The target was the addiction module toxin RelE from Candidatus Taylorbacteria, or possibly one domain of it. The site lay across several strands, the neighboring loops and part of a helix, and offered exposed aromatic side chains among many lysines and arginines. The binder was a 114-residue nanobody (VHH). All structures and outcomes described here were computed, and no experiment supported the judgments about binding.

Target sequence: MEYKIVPTKTFERTLKKLDRAVAKRALAKINKLRNNTGEIIRLHFTPKGLEGLYKYKIGEWRVLLWLDESKKEITLYRVGHRKEIYRNL

Starting nanobody: DVQLQESGGGLVQAGGSLRLSCAASGSISSFVAVGWWRQAPGKEREFVARILNARSPILADSVKGRFTISIDSAENTLALQMNRLKPEDTAVYYCFALDDKFYWGQGTQVTVSS

The predicted pose of the binder on its target:
């Protein structure tokens, strides 16, 4: 059973800040998570209230997301450059 | 920028109920997460409950079965229904919202007498 991809409004805003080519590549890679979550990595440290975040690497870019295995849902939090993605966390 | 205001705190006998509300200056259902933390005197803040992306409630083990968290879309408020209250639930309860960063309310006092 494949995962449902559920973007947040924060993810949508951060996606719009990317160059169009990067955004298209990111969305294509994210769509593959519906059938294969083997490349996402649990974050070692998360702020309280953000427990269970994972990262997904796309070149120099990162997507932060939550994975709910029981509901088969992936909630997309934000996307950004690896140097910026953790700011304000 | 985001303003949160709690209401509904007060004094209640053990076994009683209270309903807390949190109003936000934006659409409450559009935040990445909304929820409640509490802090008892002399103790660290502790997680109570949150709703992720207006869809996925999670409650702390200490309040499961007694507390319910919900969003009231018509009133644009986050609610915490607290049933079978115990003296150890006595604390200041803080509303929070997550968007680009965490936003916190000012807190509302809940006191449960034995």

Residues were numbered sequentially along each chain, without an antibody numbering scheme. Every swap was made in the nanobody, and each mutant was built on the running best and compared with it.

The first mutant was Asp99→Arg/Phe102→Tyr, in CDR3. Asp99 formed a salt bridge with the target's Arg13 and hydrogen bonds to Thr10 and, through its backbone, Tyr77; Phe102 rested on the target's Gly49 and Leu50. The pair was predicted to be deleterious and was dropped. No reliable binding arrangement emerged. Placing a positive charge opposite Arg13 was a plausible cause, although the tyrosine could have contributed.

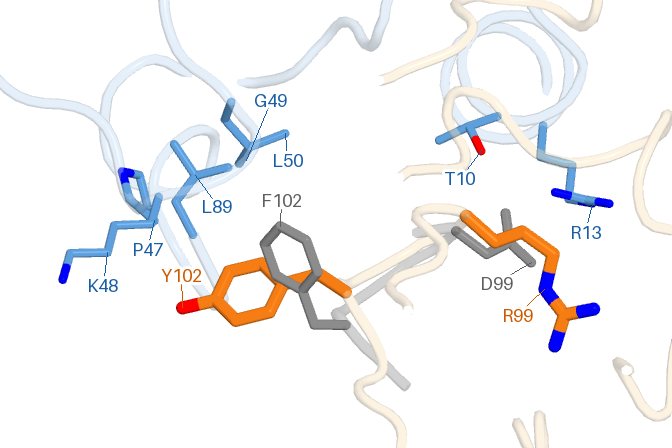
Asp99→Arg/Phe102→Tyr near target Thr10, Arg13, Gly49 and Leu50, with old side chains gray, new ones orange and target residues blue. Only one of the repeated predictions is pictured each time, with dashes for its possible hydrogen bonds; the text goes by what most predictions agree on, which may be fewer bonds.

Val32→Leu/Leu52→Thr altered two hydrophobic contacts. Val32 in CDR1 lay against the target's Thr8, Trp66 and Tyr77, and Leu52 in CDR2 also touched Trp66. The mutant was less likely to bind, by the model, and was set aside. Its placement was uncertain. Leucine may have crowded position 32, or the smaller, polar threonine may have covered the tryptophan poorly.

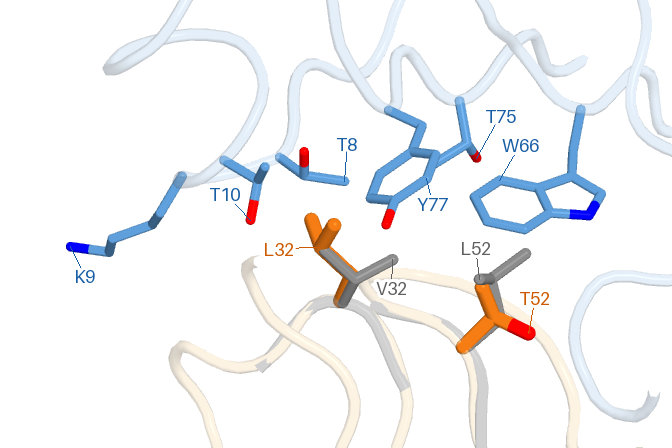
Val32→Leu/Leu52→Thr laid onto the earlier design's pose, near target Thr8, Trp66 and Tyr77.

Leu52→Val/Arg55→Asn changed the same Trp66 contact along with CDR2's Arg55, which paired with the target's Glu73 but also sat near the like-charged Lys4. The combination was computed to be unfavorable and was not kept. The model could not settle on a complex, perhaps because valine had less reach and asparagine could not form the salt bridge.

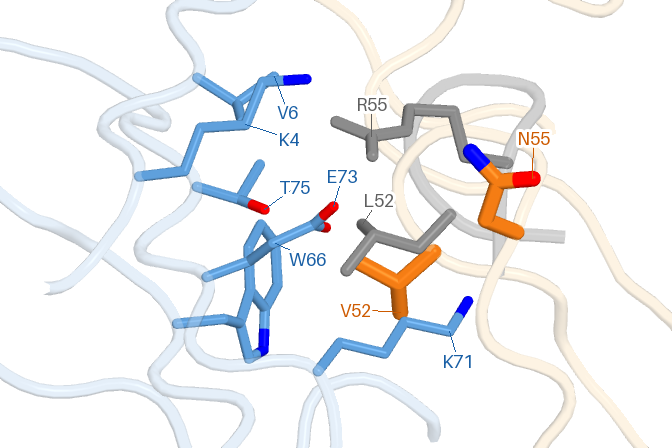
Leu52→Val/Arg55→Asn beside target Lys4, Trp66 and Glu73.

In Arg55→Leu/Leu98→Arg, the partner of target Glu73 was replaced together with CDR3's Leu98, which lay against the target's Leu50 and Tyr77. This mutant was predicted to bind worse and was discarded. With no dependable pose, the cause could only be inferred: one swap removed an ion pair, and the other put a charge against a hydrophobic surface.

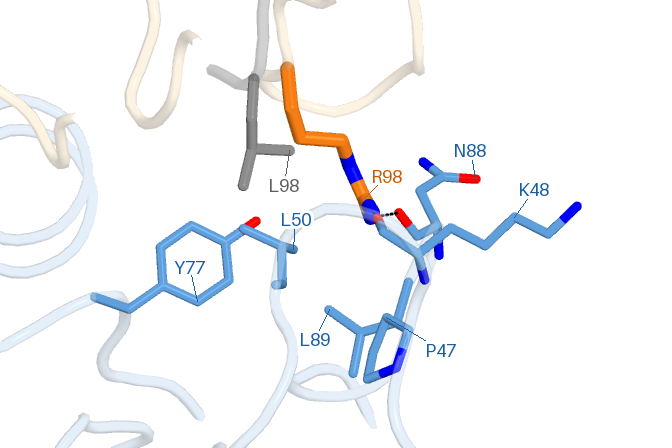
Leu98→Arg among target Lys48, Leu50 and Tyr77.

Val32→Leu/Leu52→Lys returned to the two residues touching the target's Trp66. The modelled interface deteriorated, and the starting design remained the running best. Again the complex was poorly defined. Both mutants carrying Leu32 had also lost Leu52, so crowding at one position could not be separated from lost packing at the other.

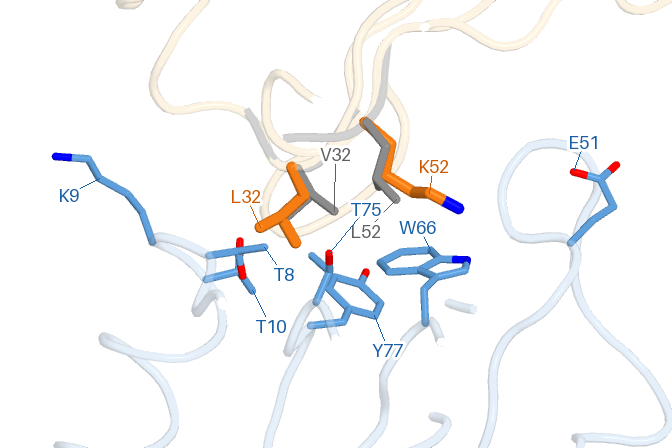
Val32→Leu/Leu52→Lys laid onto the earlier design's pose, near target Thr8, Glu51, Trp66 and Tyr77.

Ala33→Met lengthened a CDR1 residue that had no consistent contact with the target. The swap was predicted to be beneficial and entered the running best. Met33 reached the target's Gly49 and Trp66, suggesting that its flexible, nonpolar chain filled unused space. In the framework, Glu44 gained a salt bridge and Arg45 a backbone hydrogen bond, both to target Lys48, while Leu98 lost its packing on target Leu50.

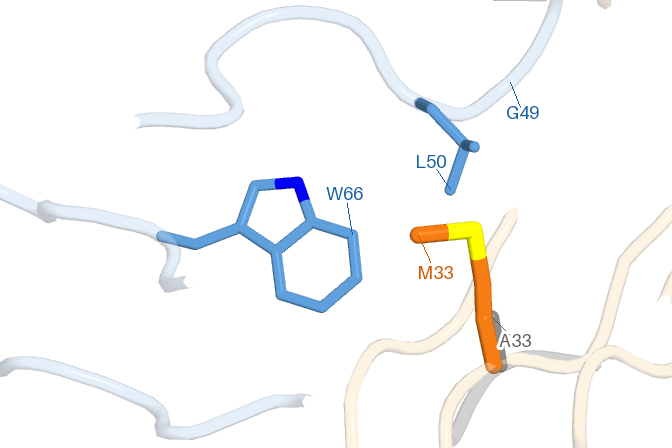
Ala33→Met beside target Gly49, Leu50 and Trp66.

Lys101→Arg/Phe102→Leu changed adjacent CDR3 residues, the lysine lying against the target's Asn88 and the phenylalanine against Gly49 and Leu50. The modelled interface improved, and both swaps were carried forward. Arg101 only grazed the target's Tyr77 and Asn88, and Leu102 its Lys48. However, Leu98 now packed against target Leu50 and Trp66, though Arg45 lost its hydrogen bond. The benefit may have come indirectly from better seating of CDR3.

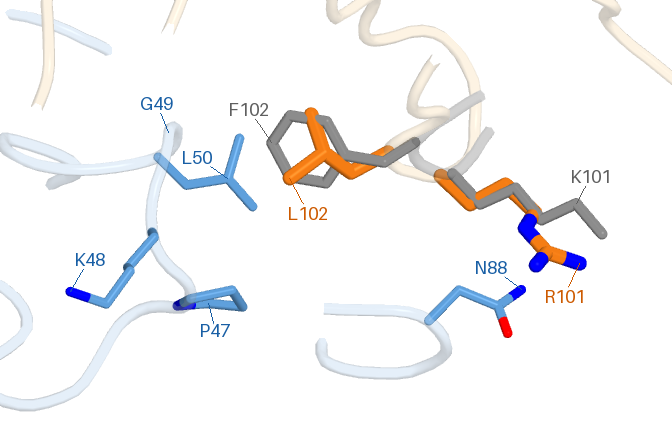
Lys101→Arg/Phe102→Leu near target Lys48, Gly49, Leu50 and Asn88.

Ser30→Asp/Ser56→Asn replaced a CDR1 serine resting on the target's Lys9 and a CDR2 serine that skimmed its Lys71 and Glu73. The mutant was more likely to bind, by the model, and became the running best. Asp30 kept the packing and added a salt bridge to Lys9. Asn56, whose amide could both donate and accept hydrogen bonds, engaged Lys71 and Glu73. Either swap could have supplied the gain.

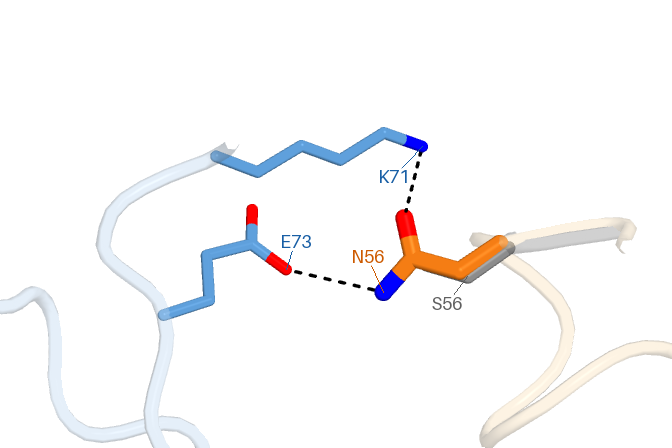
Ser56→Asn beside target Lys71 and Glu73.

Asp30→Gly/Asp100→Gln removed two acidic groups. Asp30 paired with the target's Lys9, and the backbone of CDR3's Asp100 bonded to its Arg78. The change was computed to be unfavorable and was rejected. Gly30 hardly reached Lys9, while Gln100 kept the backbone bond and leaned on target Arg13. Asp99 lost its bonds to target Thr10 and Arg13, and Asn53 left target Thr8. These losses probably outweighed a new bond from Arg50 to the backbone of target Glu51.

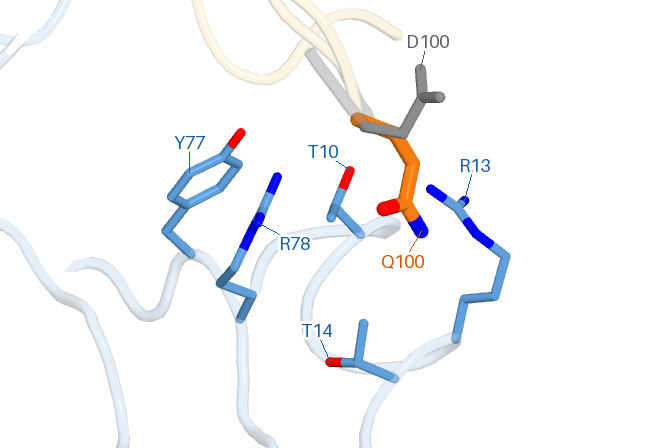
Asp100→Gln near target Thr10, Arg13 and Arg78.

Ile58→Leu exchanged isomers at a CDR2 position with no regular target contact. It was predicted to be neutral, and Ile58 was retained. The leucine likewise stayed clear of the target. The salt bridge from Glu44 to target Lys48 disappeared, which suggested that it contributed little.

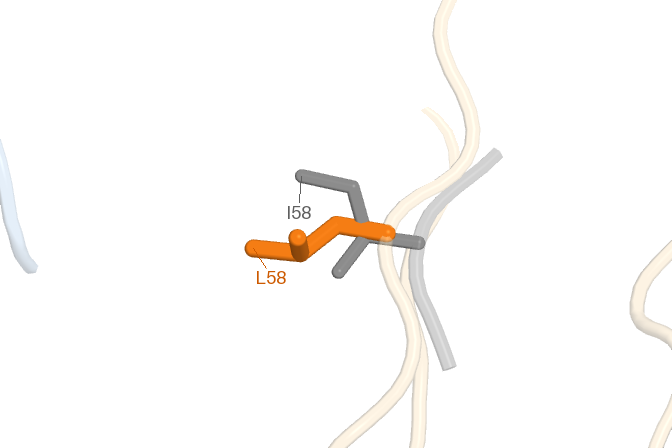
Ile58→Leu, with no target residue close enough to be drawn.

Arg50→Ile replaced a CDR2 residue that by then only brushed the target's Gly49, Glu51 and Trp66. The mutant was predicted to bind far worse and was abandoned. It had no trustworthy pose. The arginine's slight contacts did not explain so large an effect; attraction to Glu51 or support for the nanobody's own loops were possibilities.

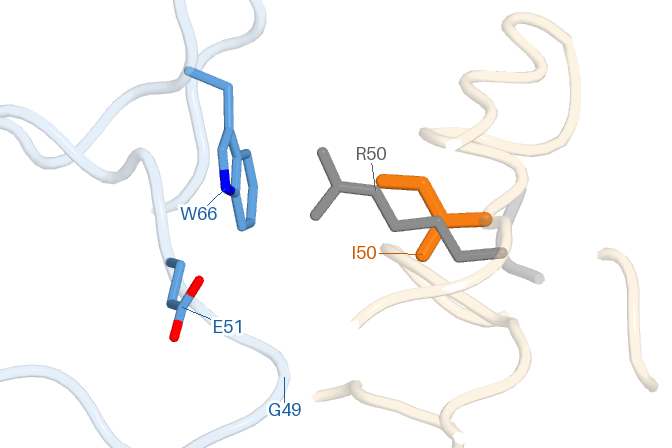
Arg50→Ile near target Gly49, Glu51 and Trp66.

Arg50→Asn/Leu102→Glu changed that arginine along with the leucine that lightly touched the target's Lys48. The modelled interface deteriorated sharply, and neither swap was kept. Asn50 made no lasting contact. Glu102 bonded to the backbone of target Gly49, on which Phe96 now packed, and Asp100 engaged target Thr10 and Arg13. Meanwhile Asp30, Asn53 and Asp99 lost contacts with target Lys9, Thr8 and Thr10, respectively. Given the isoleucine result, removal of Arg50 was the likelier cause.

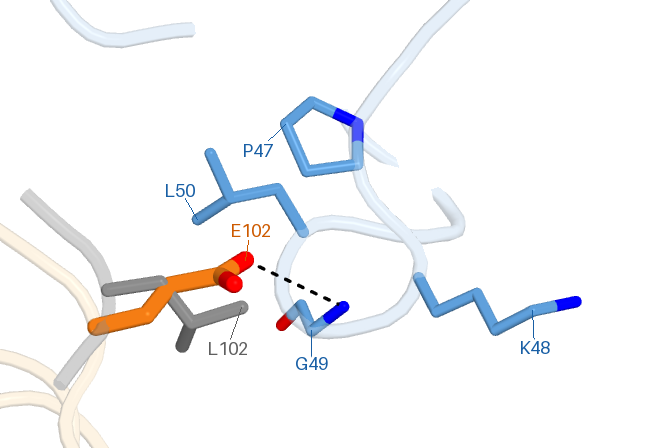
Leu102→Glu near target Lys48, Gly49 and Leu50.

Val32→Ala shortened a side chain then wedged among the target's Thr8, Thr10, Trp66 and Tyr77. The swap was computed to be strongly favorable and joined the running best. Ala32 touched only Thr8 and Tyr77. Asn53 gained a hydrogen bond to the backbone of target Pro7, while Asp30 lost its salt bridge to target Lys9. Valine had probably been too bulky, and a lone methyl group may have let the loops settle closer.

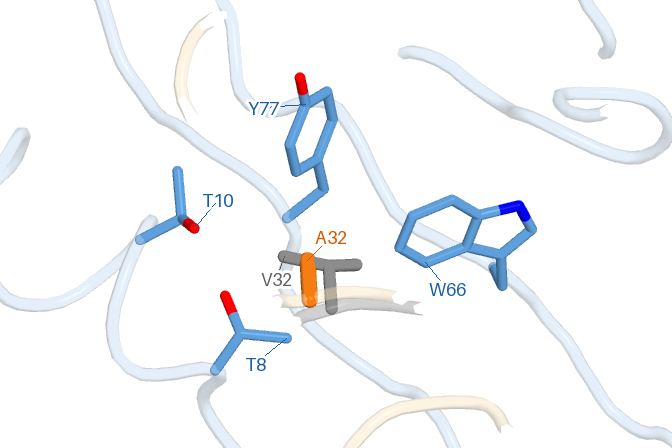
Val32→Ala among target Thr8, Thr10, Trp66 and Tyr77.

Ala32→Thr put a branched, polar side chain where alanine met the target's Thr8 and Tyr77. The mutant was predicted to bind worse, so alanine stayed. Thr32 nevertheless hydrogen-bonded to target Thr8 and Thr10 and packed against Thr8, Trp66 and Tyr77. Threonine closely resembles valine in shape, so the result supported a size limit that added contacts could not offset.

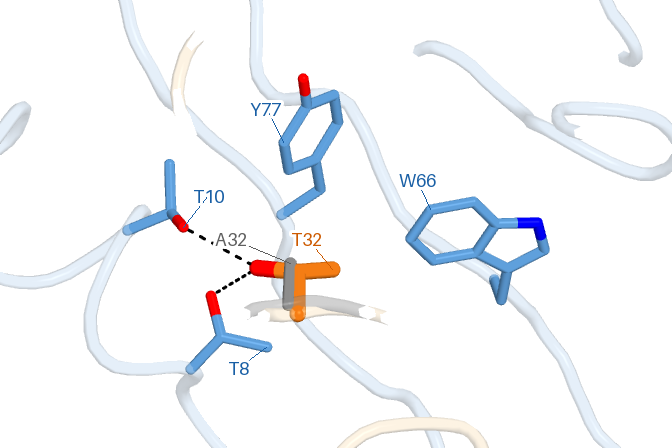
Ala32→Thr among target Thr8, Thr10, Trp66 and Tyr77.

In Asp30→Glu/Asn53→Ser, the aspartate had rested on the target's Lys9, while the CDR2 asparagine had bonded to its Pro7 backbone and packed against Thr8 and Thr75. The pair was predicted to be deleterious and was dropped. Glu30 kept Lys9 and added a salt bridge and backbone bond to target Arg13, but Ser53 scarcely reached the asparagine's partners. Asn56 lost its bond to target Lys71, although Arg55 and Leu102 gained packing on target Val6 and Gly49, respectively. A looser grip by CDR2 was a plausible explanation.

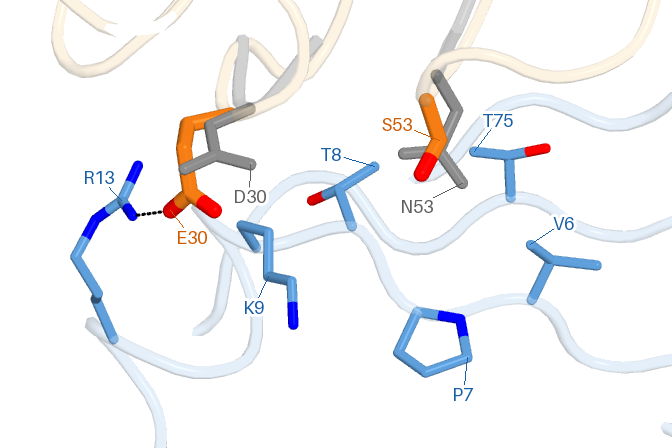
Asp30→Glu/Asn53→Ser near target Pro7, Thr8, Lys9, Arg13 and Thr75.

Asp100→Glu extended the residue whose backbone bonded to the target's Arg78. The swap was computed to make little difference, and the running best was unchanged. Glu100 preserved both the charge and the bond, as expected for a contact made through the main chain.

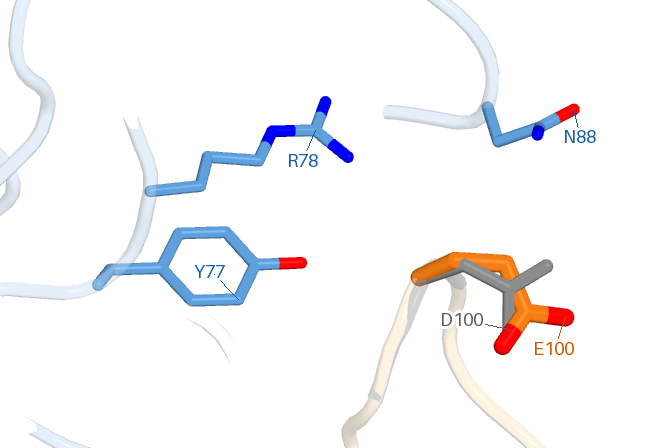
Asp100→Glu near target Tyr77, Arg78 and Asn88.

Arg55→Gly/Arg101→Pro replaced the partner of target Glu73 and the CDR3 residue now lying against target Asn88. The mutant was much less likely to bind, by the model, and was discarded. No convincing complex was found. Besides removing the salt bridge, the swaps may have distorted both loops, since glycine frees a backbone and proline constrains it.

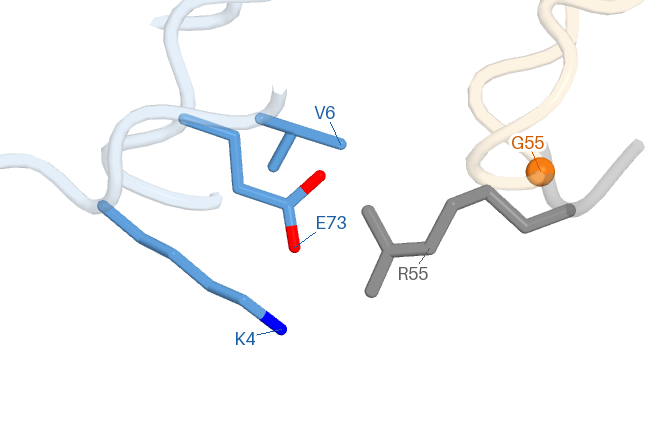
Arg55→Gly near target Lys4, Val6 and Glu73.

Leu98→Tyr enlarged the residue nestled against the target's Leu50, Trp66 and Tyr77. It was predicted to be highly deleterious, and leucine was retained. Tyr98 touched Leu50 but no longer packed on either aromatic residue. Its rigid ring apparently could not fit a space that suited a compact aliphatic chain.

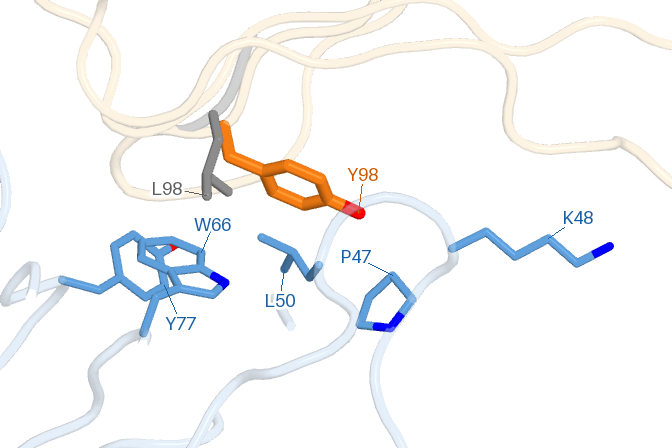
Leu98→Tyr among target Leu50, Trp66 and Tyr77.

Arg55→Val/Asp100→Glu altered the residues that bonded to the target's Glu73 and Arg78, respectively. The modelled interface deteriorated, and the mutant was not adopted. Val55 had no stable contact, whereas Glu100 kept its backbone bond. Because Asp100→Glu alone had been neutral, the loss pointed to Arg55, whose salt bridge seemed to outweigh any repulsion from target Lys4.

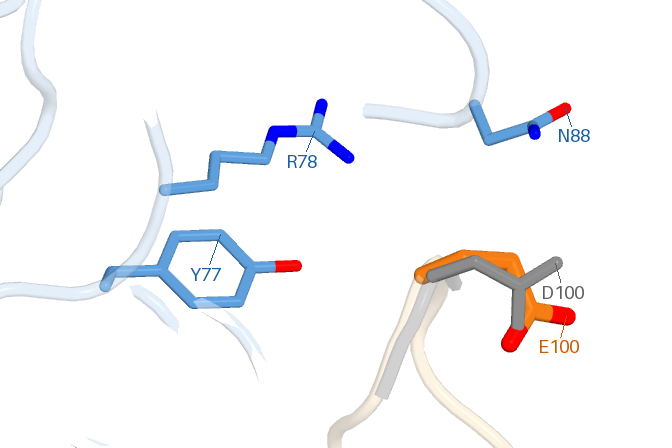
Asp100→Glu near target Tyr77, Arg78 and Asn88.

The overall best design was therefore Ser30→Asp/Val32→Ala/Ala33→Met/Ser56→Asn/Lys101→Arg/Phe102→Leu. It was predicted to bind far better than the starting nanobody, with a confidently modelled interface.

Final nanobody: DVQLQESGGGLVQAGGSLRLSCAASGSISDFAMVGWWRQAPGKEREFVARILNARNPILADSVKGRFTISIDSAENTLALQMNRLKPEDTAVYYCFALDDRLYWGQGTQVTVSS

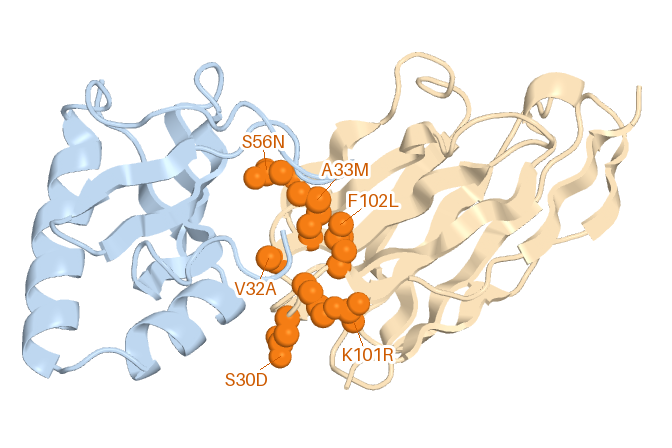
The whole final complex, with the target pale blue, the nanobody pale orange and side chains that differ from the start shown as orange spheres.

Taken together, the predictions favored closely fitted, nonpolar side chains over the target's Leu50, Trp66 and Tyr77. In the nanobody, that meant leucine at 98, the long reach of methionine at 33 and a small alanine at 32, with Leu52 and Leu102 completing the cover. They argued against valine or threonine at 32 and tyrosine at 98.

Around this center, they favored polar groups matched to the target's. Asp99 met target Thr10 and Arg13, Arg55 paired with target Glu73, Asn53 bonded to the target's Pro7 backbone, and Asn56 engaged its Lys71 and Glu73. Support for these came from contacts and paired swaps, and was firmest for Arg55. Position 100 accepted either acidic residue, and Arg50 was best preserved despite its faint contacts. The predictions discouraged removing either of those arginines, stripping acidic groups from the side facing target Lys9 and Arg13, or adding bulk simply to gain contacts.